Mutating a Minibinder Against a Bacterial DUF4406 Protein

The target was a DUF4406 domain-containing protein from bacteria.

Target sequence: MENKMCYICSPYRGHVEDNVAYAKELTRVALDNGYAPVTPHLYLTQVLDESNPEQRKIGMAAGIEILKQCQYILIGSRKGLSEGMLDEIEEAYDAGLIELAITKHGLEKVYKGGQDEKVF

Starting binder sequence: MKKKIKEAFIYYRVDKSNIINIIATSPLSKSERKFIIRFAKYLIKNGKPEDFEYTFEEMLEILKESQ

Here is the predicted structure of the unmutated complex.
Amino acid sequence: MENKMCYICSPYRGHVEDNVAYAKELTRVALDNGYAPVTPHLYLTQVLDESNPEQRKIGMAAGIEILKQCQYILIGSRKGLSEGMLDEIEEAYDAGLIELAITKHGLEKVYKGGQDEKVF
Amino acid sequence: MKKKIKEAFIYYRVDKSNIINIIATSPLSKSERKFIIRFAKYLIKNGKPEDFEYTFEEMLEILKESQ
């Protein structure tokens, strides 16, 4: 049975421990809602040094390739959007990934219309 | 005005960590969401105001002039 691959888009750089905890939270939400989450910065950062610009570029490129294999994207915007997240979001929209949002009912596909305060 | 013109403001804030908060005053379509992401990337690349409001018309004009 094919799982619903969902790319987890959330920040890493900065407050790394808090950002990792947030990424784990988002990954668990996707799992609890029947999706197959893919969260590259939880594991790519174990073999890449994000403070090294060349290695960050490698990690970002790898993440984009993984994202292109996903059907869904869950954007964790609670802490705002980083530059890397903007790149991922643009690619996701270009590749036609379906955006999911956290609601009181779990995860729901983002529809045209709805919220009028915060888009991300 | 009739229902043809949508006036939506996109509020941007870029802090010293280049974190961007994007808030819209009205619901946005998928194509509009894609457009504001491209504009946010433009702001980072070309020097960004810290707190600023743009209409879609203003964003379009700025991006046209950057090409």
């Amino acid at each position: 049975m094919e799982n619903k691959m969902c790319y987890i888009c959330s920040p890493y750089r900065g407050h790394v421990e808090d950002n990792v905890a947030y990424a784990k939270e988002l990954t668990r939400v996707a799992l609890d809602n029947g999706y197959a989450p893919v969260t590259p910065h939880l594991y790519l950062t174990q073999v890449l040094d994000e403070s090294n610009p060349e290695q960050r570029k490698i990690g970002m490129a790898a993440g984009i390739e993984i994202l292109k294999q996903c059907q869904y994207i869950l954007i964790g915007s609670r802490k705002g959007l980083s530059e890397g997240m903007l790149d991922e979001i643009e690619e996701a929209y270009d590749a036609g990934l379906i955006e999911l949002a956290i609601t009181k009912h779990g995860l729901e596909k983002v529809y045209k219309g709805g919220q009028d305060e915060k888009v991300f | 005005m009739k229902k043809k013109i949508k006036e939506a403001f996109i509020y941007y804030r870029v802090d010293k960590s280049n974190i961007i908060n994007i808030i819209a005053t009205s619901p946005l379509s998928k194509s509009e969401r894609k457009f504001i992401i491209r504009f946010a990337k433009y702001l980072i690349k070309n020097g960004k105001p810290e707190d600023f409001e743009y209409t879609f018309e203003e964003m379009l004009e700025i991006l046209k002039e950057s090409q």

All structures and binding effects described here are model predictions, and experiments might show something different.

Step 1 introduced Asn18Val, Ile20Met and Pro27Ser into the binder, and together they were expected to reduce affinity. In the starting design, Asn18 had grazed target residues Leu81 to Glu83, Ile20 had made a backbone hydrogen bond with Leu81, and Pro27 had rested against Gly113 and Asp116. The variant could not be placed reliably, which left the cause open.

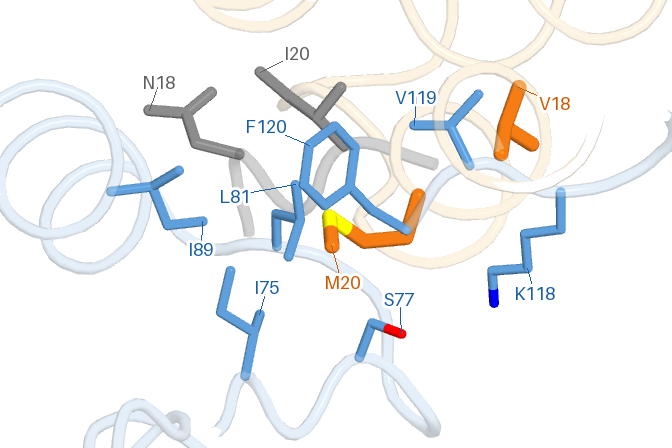
Ile20Met and Asn18Val laid onto the earlier pose near Leu81 and Phe120, with old side chains in gray, new ones in orange and target residues in blue. The close-ups each come from a single predicted structure, whose polar contacts are dashed; the text goes by what most predictions agree on, which may be fewer bonds.

Step 2, with Ile20Leu, Lys34Ile and Ile37Ala, was less likely to bind, by the model, and its position on the target was uncertain. Lys34, on the binder's first helix, had formed a salt bridge with the target's Asp94, while Ile37 had nestled among Leu86, Ile89, Glu90 and Phe120. Losing the charge or shrinking that hydrophobic side chain could each have mattered.

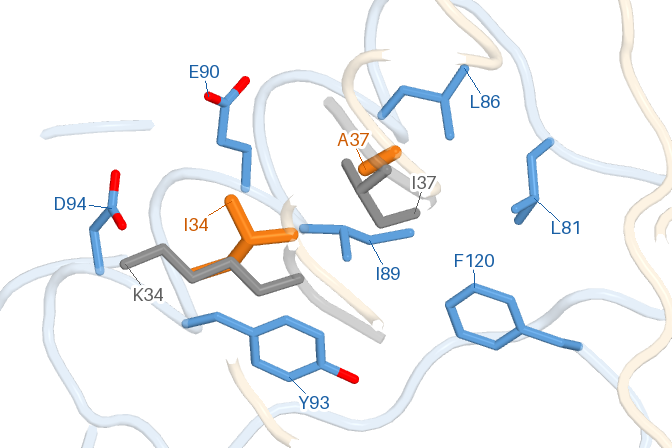
Ile37Ala and Lys34Ile, with target Leu86, Ile89, Asp94 and Phe120.

Step 3 changed only Ile23Thr, which was expected to enhance affinity, and this became the current lead. Ile23, on the binder's second strand, had made no lasting contact, whereas threonine leaned on the target's Lys118. Next door, binder Ile22 gained a backbone hydrogen bond and close contact with Val119. Threonine is branched and strand-friendly like isoleucine but smaller and polar, and it may have let the strand settle beside the target's charged tail.

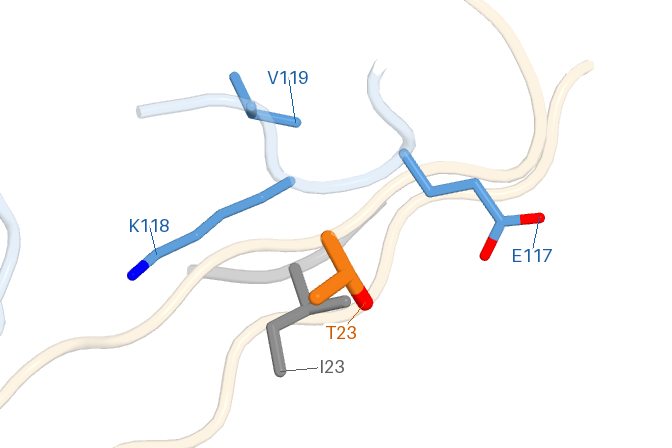
Ile23Thr beside target Glu117, Lys118 and Val119.

In step 4, Lys30Met, Ile37Asn and Ile44Ala were expected to reduce affinity sharply. These helix positions had touched the target at Tyr111, the patch around Leu86, and Glu83, respectively. No dependable complex emerged. A polar asparagine in largely hydrophobic surroundings was a reasonable suspect, though it was never tried alone.

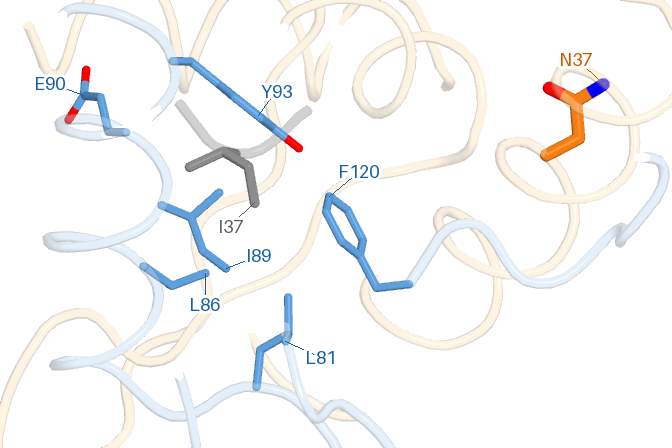
Ile37Asn laid onto the earlier pose, among target Leu86, Ile89 and Phe120.

Step 5, Ile20Val, left predicted affinity about the same, and the current lead was kept. Valine preserved the backbone hydrogen bond with the target's Leu81 but no longer reached Leu86, and binder Arg33 lost its hydrogen bond to the Val119 backbone. The strand pairing apparently mattered more here than isoleucine's extra carbon.

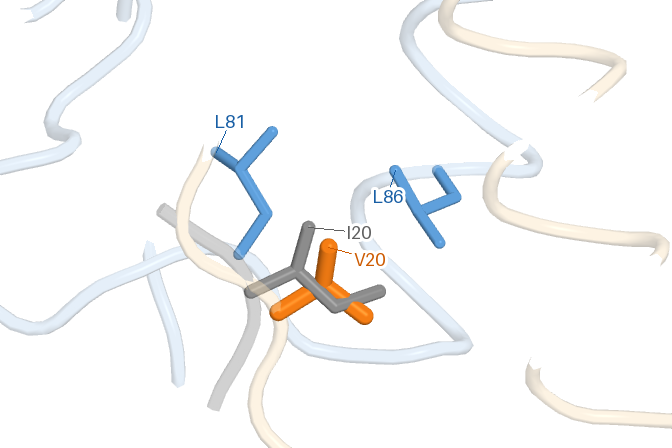
Ile20Val with target Leu81 and Leu86.

Step 6 tried Arg33Lys, and the variant was about as likely to bind, by the model, so it was not adopted. Arginine had formed a salt bridge with the target's Glu99 and hydrogen bonds to Tyr93 and the Val119 backbone. Lysine gave up those hydrogen bonds but kept the salt bridge and still lay against Tyr93 and Phe120. A positive charge on a long, flexible stalk seemed to be enough.

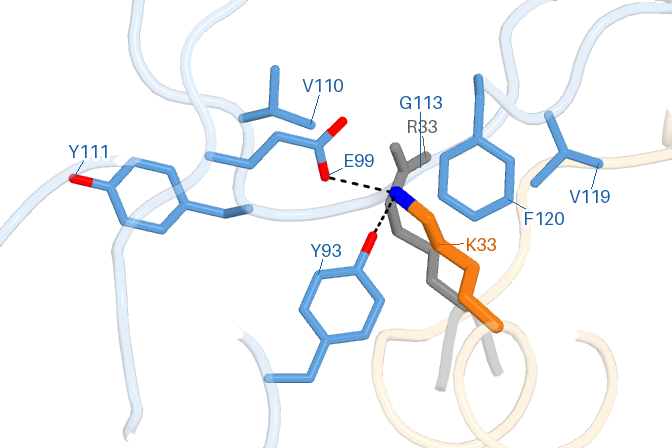
Arg33Lys amid target Tyr93, Glu99, Val119 and Phe120.

The mutations of step 7, Ile19Leu, Ala24Met and Arg33Met, made the design less likely to bind, by the model. In the current lead, Ile19 touched the target's Gly80, and Ala24 made a backbone hydrogen bond with Glu117. Methionine at 33 could not replace the salt bridge to Glu99, but with three changes and no trustworthy placement, that was only one possible explanation.

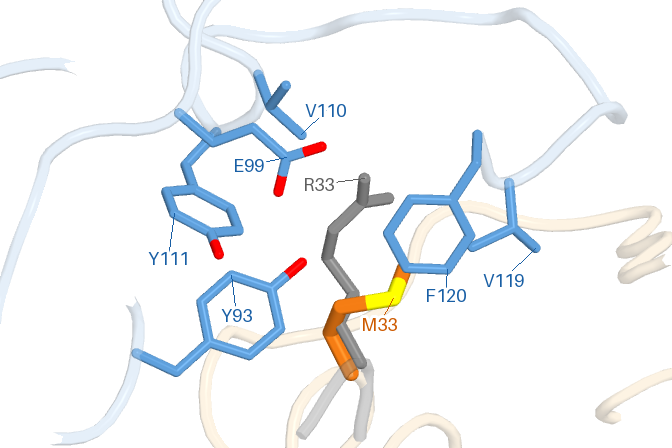
Arg33Met laid onto the earlier pose, near target Tyr93, Glu99 and Phe120.

Step 8 combined Asn18Gln, Leu28Ala and Ser29Leu and was expected to reduce affinity. Asn18 and Ser29 had only brushed the target, while Leu28, in the binder's loop between strand and helix, had sat against Val119. Trimming it to alanine may have removed useful hydrophobic cover, although the variant's contacts were too uncertain to tell.

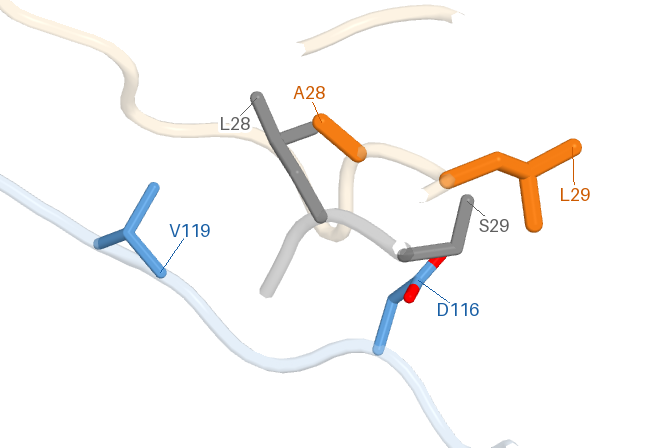
Leu28Ala and Ser29Leu, with target Asp116 and Val119.

Step 9 made the single mutation Leu28Arg, which was also expected to reduce affinity. Arginine only skimmed the target's Val119 and Tyr111. Binder Ala24 came into contact with Val119, but the backbone hydrogen bonds from Ile22 to Val119 and from Ala24 to Glu117 disappeared. This suggested that leucine helped hold the target's tail in position for pairing with the binder's strand.

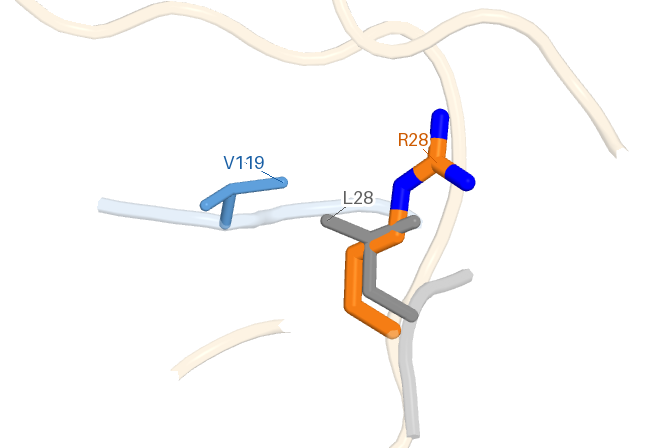
Leu28Arg next to target Val119.

With Ile37Phe in step 10, the design was less likely to bind, by the model, and no longer docked convincingly. Isoleucine had fitted between the target's Leu86, Ile89, Glu90 and Phe120. Phenylalanine is also hydrophobic, so the likely trouble was the size and shape of its rigid ring.

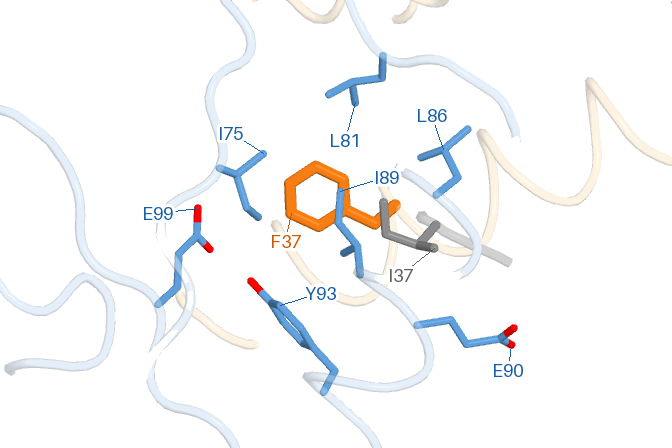
Ile37Phe among target Leu86, Ile89, Glu90 and Tyr93.

Step 11 brought in Leu28Val, Arg38Lys and Lys41Trp, which were expected to reduce affinity greatly. Leu28 had covered the target's Val119, Arg38 had paired with Glu90, and Lys41 had formed salt bridges with Asp87 and Glu90 while lying across Leu86. Tryptophan offers bulk but no charge to that acidic surface. Its share of the loss was unknown, and the complex was poorly defined.

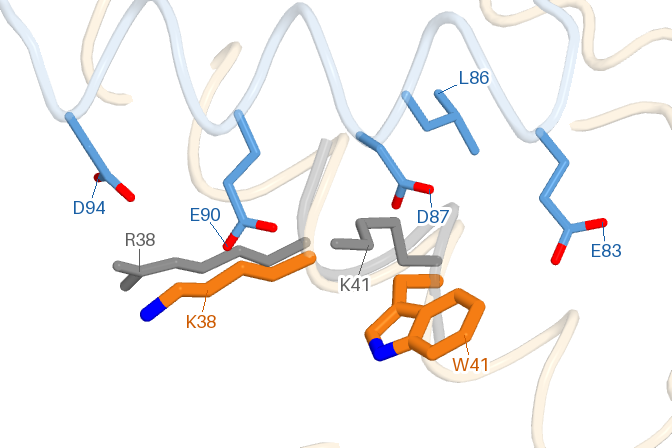
Lys41Trp and Arg38Lys laid onto the earlier pose, facing target Leu86, Asp87 and Glu90.

Step 12, comprising Ile20Met, Lys34Glu and Ile44Lys, was far less likely to bind, by the model. Ile20 had touched the target's Leu81 and Leu86, Lys34 had paired with Asp94, and Ile44 had rested on Glu83. Reversing the charge at 34 could have turned attraction into repulsion, but there was no reliable structure to check, and the other mutations may have contributed.

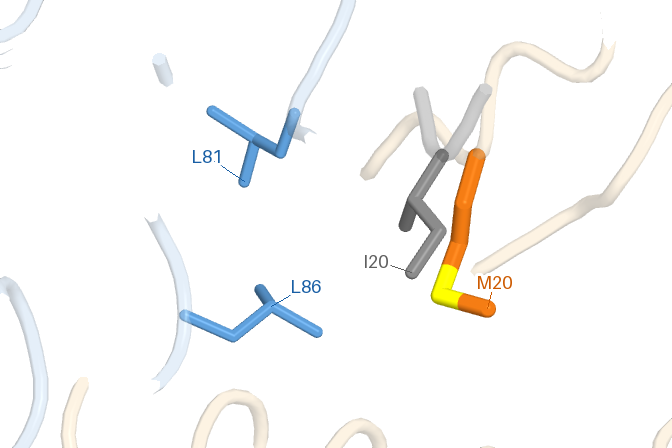
Ile20Met laid onto the earlier pose, beside target Leu81 and Leu86.

For step 13, Asn21Lys, Ala24Glu and Lys41Asn were expected to reduce affinity steeply, and the binder's placement was again doubtful. Asn21 had made only glancing contact with the target's Gly80. The other mutations put a negative charge near Glu117 and removed the positive charge facing Asp87 and Glu90, either of which could have been costly.

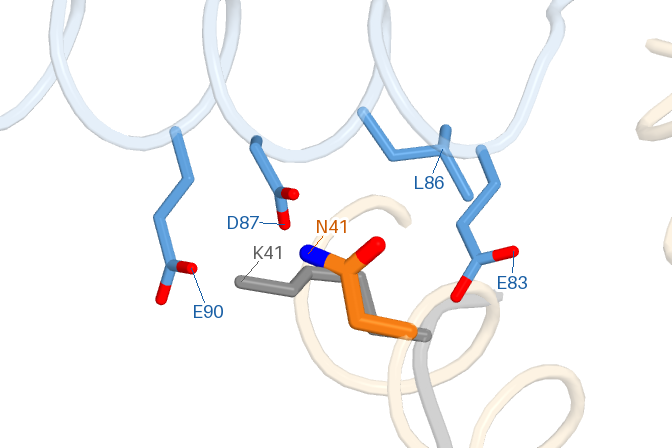
Lys41Asn laid onto the earlier pose, with target Leu86, Asp87 and Glu90.

Step 14 was Thr23Leu alone, and it made the design much less likely to bind, by the model. Threonine had lain against the target's Lys118, while the leucine variant found no well-defined position. Since isoleucine had also fared worse than threonine here, this site seemed to prefer a small polar side chain to a larger hydrophobic one.

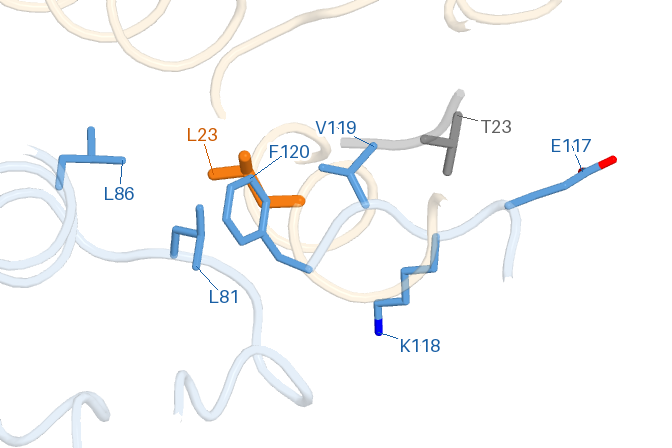
Thr23Leu laid onto the earlier pose, near target Glu117, Lys118 and Val119.

Ala24Asp, in step 15, was expected to reduce affinity by a wide margin. Alanine's backbone had bonded to the target's Glu117, and with aspartate no credible complex formed. Aspartate suits strands poorly and may have been repelled by Asp116 and Glu117. Simple crowding was possible too, as the variants carrying methionine or glutamate here had also lost ground.

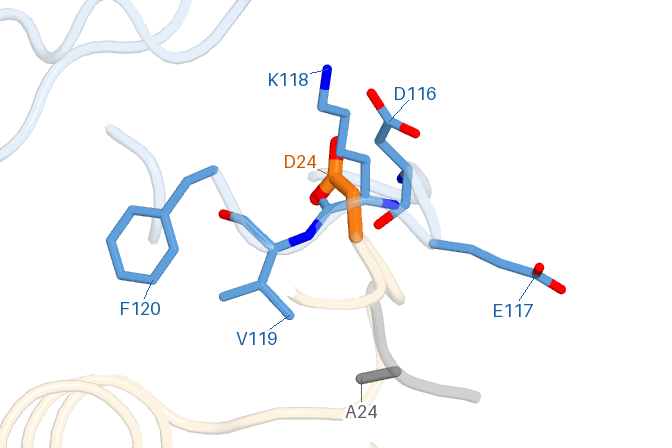
Ala24Asp laid onto the earlier pose, alongside target Asp116 through Phe120.

Step 16 made the mutation Ala40Asp, and the design was far less likely to bind, by the model. The small helix residue Ala40 had sat directly against the target's Leu86. The new arrangement was unresolved, but aspartate would presumably have pressed a charge against that leucine, in a neighbourhood that was already acidic.

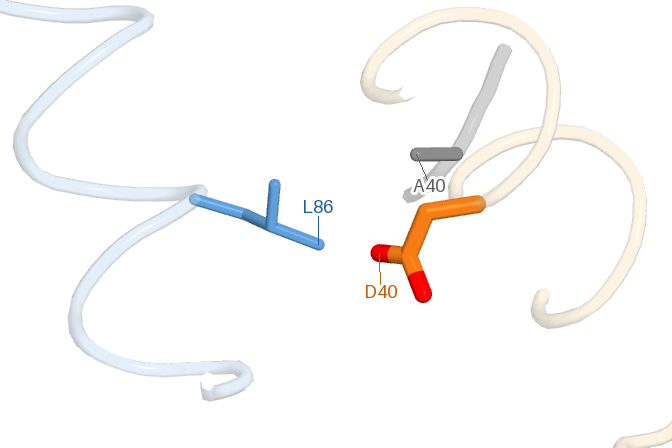
Ala40Asp opposite target Leu86.

Step 17 joined Pro27Lys, Lys30Leu and Arg38Lys, which were expected to enhance affinity greatly and became the current lead. Pro27 had only brushed the target's Gly114 and Gln115, whereas lysine reached Asp116. Leu30 kept the contact with Tyr111 and added Tyr93, and binder Ile20 drew closer to Leu81. There were losses as well: Lys38 let go of Glu90, Lys34 lost its salt bridge with Asp94, and Ile22 parted from Val119. A positive charge near the acidic tail and a leucine against aromatic rings both made chemical sense, but no single mutation could be credited.

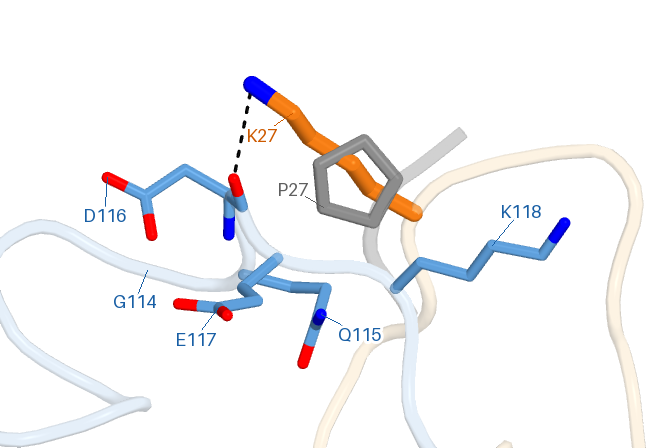
Pro27Lys beside target residues Gly114 through Lys118.

Step 18 added Phe9Lys, Arg33Lys and Ile37Val, and this design, more likely to bind by the model, took over as the current lead. Position 9 had no persistent target contact before or after. Lys33 kept the salt bridge with the target's Glu99, touched Val119 and Phe120, and hydrogen bonded to the Val119 backbone. Val37 held on to Leu86, Glu90 and Phe120 while releasing Ile89 and Tyr93. Elsewhere in the binder, Leu30 left Tyr111, Ile22 regained its pairing with Val119, and Thr23 met Glu117. The slimmer side chains may have made room for the target's tail. Arg33Lys alone had made little difference in step 6, so the gain probably depended on the accompanying mutations or the newer background.

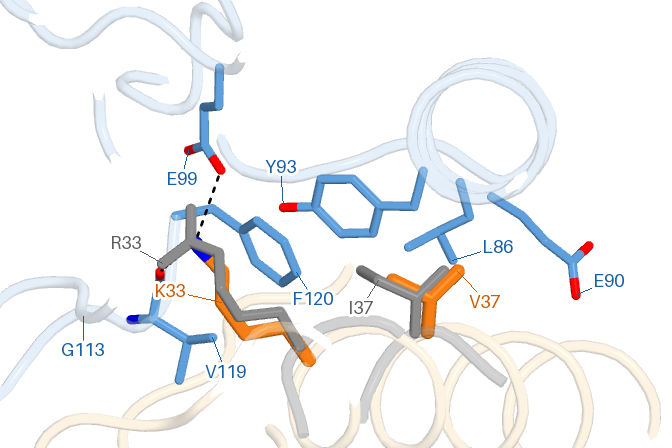
Arg33Lys and Ile37Val, with target Leu86, Tyr93, Glu99, Val119 and Phe120.

In step 19, Ser26Leu, Lys27Leu and Val37Ile were expected to reduce affinity markedly. Ser26 had grazed the target's Asp116 and Lys27 had touched Gly113, but neither leucine held a contact. Ile37 gained Ile89 and lost Phe120, the binder shifted, and its Ile22 and Thr23 came away from Val119 and Glu117. Isoleucine at 37 had served in earlier leads, so the loop leucines were plausible culprits, though they were not tested separately.

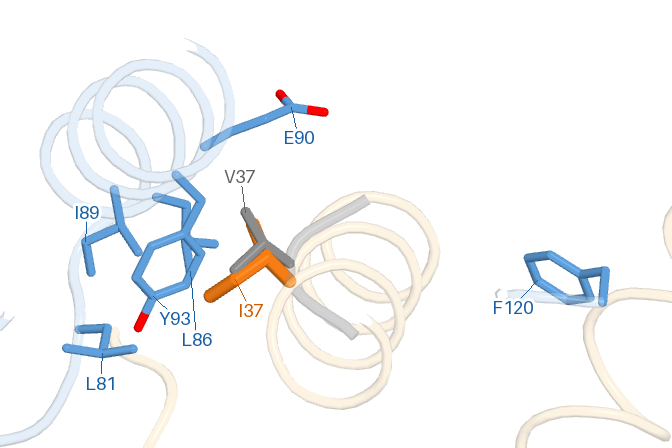
Val37Ile among target Leu86, Ile89, Glu90 and Phe120.

The best design overall was that of step 18, carrying Phe9Lys, Ile23Thr, Pro27Lys, Lys30Leu, Arg33Lys, Ile37Val and Arg38Lys. By the model it was far more likely to bind than the starting design, and its interface was predicted with confidence.

Final binder sequence: MKKKIKEAKIYYRVDKSNIINITATSKLSLSEKKFIVKFAKYLIKNGKPEDFEYTFEEMLEILKESQ

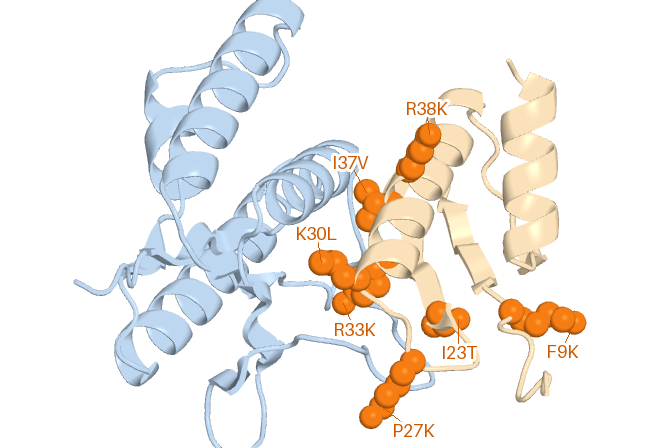
The whole final complex, with the target in pale blue, the binder in pale orange and side chains that differ from the start as orange spheres.

For this target, the predictions favored a strand and a helix working together. On the binder's strand, Ile20, Ile22 and Ala24 made backbone hydrogen bonds with the target's Leu81, Val119 and Glu117, while Ile19 covered Gly80 to Ser82. Isoleucine or valine served at 20, threonine did best at 23, and alanine at 24. In the loop, Leu28 lay against the target's Val119 and bonded to the backbone of Gly113, with Lys27 beside it.

Along the helix, the predictions favored compact hydrophobic residues flanked by positive charges. Val37 and Ala40 met the target's Leu86, with Val37 also reaching Phe120, while Leu30 met Tyr93 and Ile44 met Glu83. Binder Lys33 paired with Glu99, Lys34 with Asp94, a bridge that came and went, and Lys41 with Asp87 and Glu90. The clearest things to avoid, each predicted to weaken binding on its own, were leucine at 23, aspartate at 24 or 40, arginine at 28 and phenylalanine at 37. Removing the positive charges at 33, 34 or 41 also looked unfavorable, though that evidence came only from combined mutations.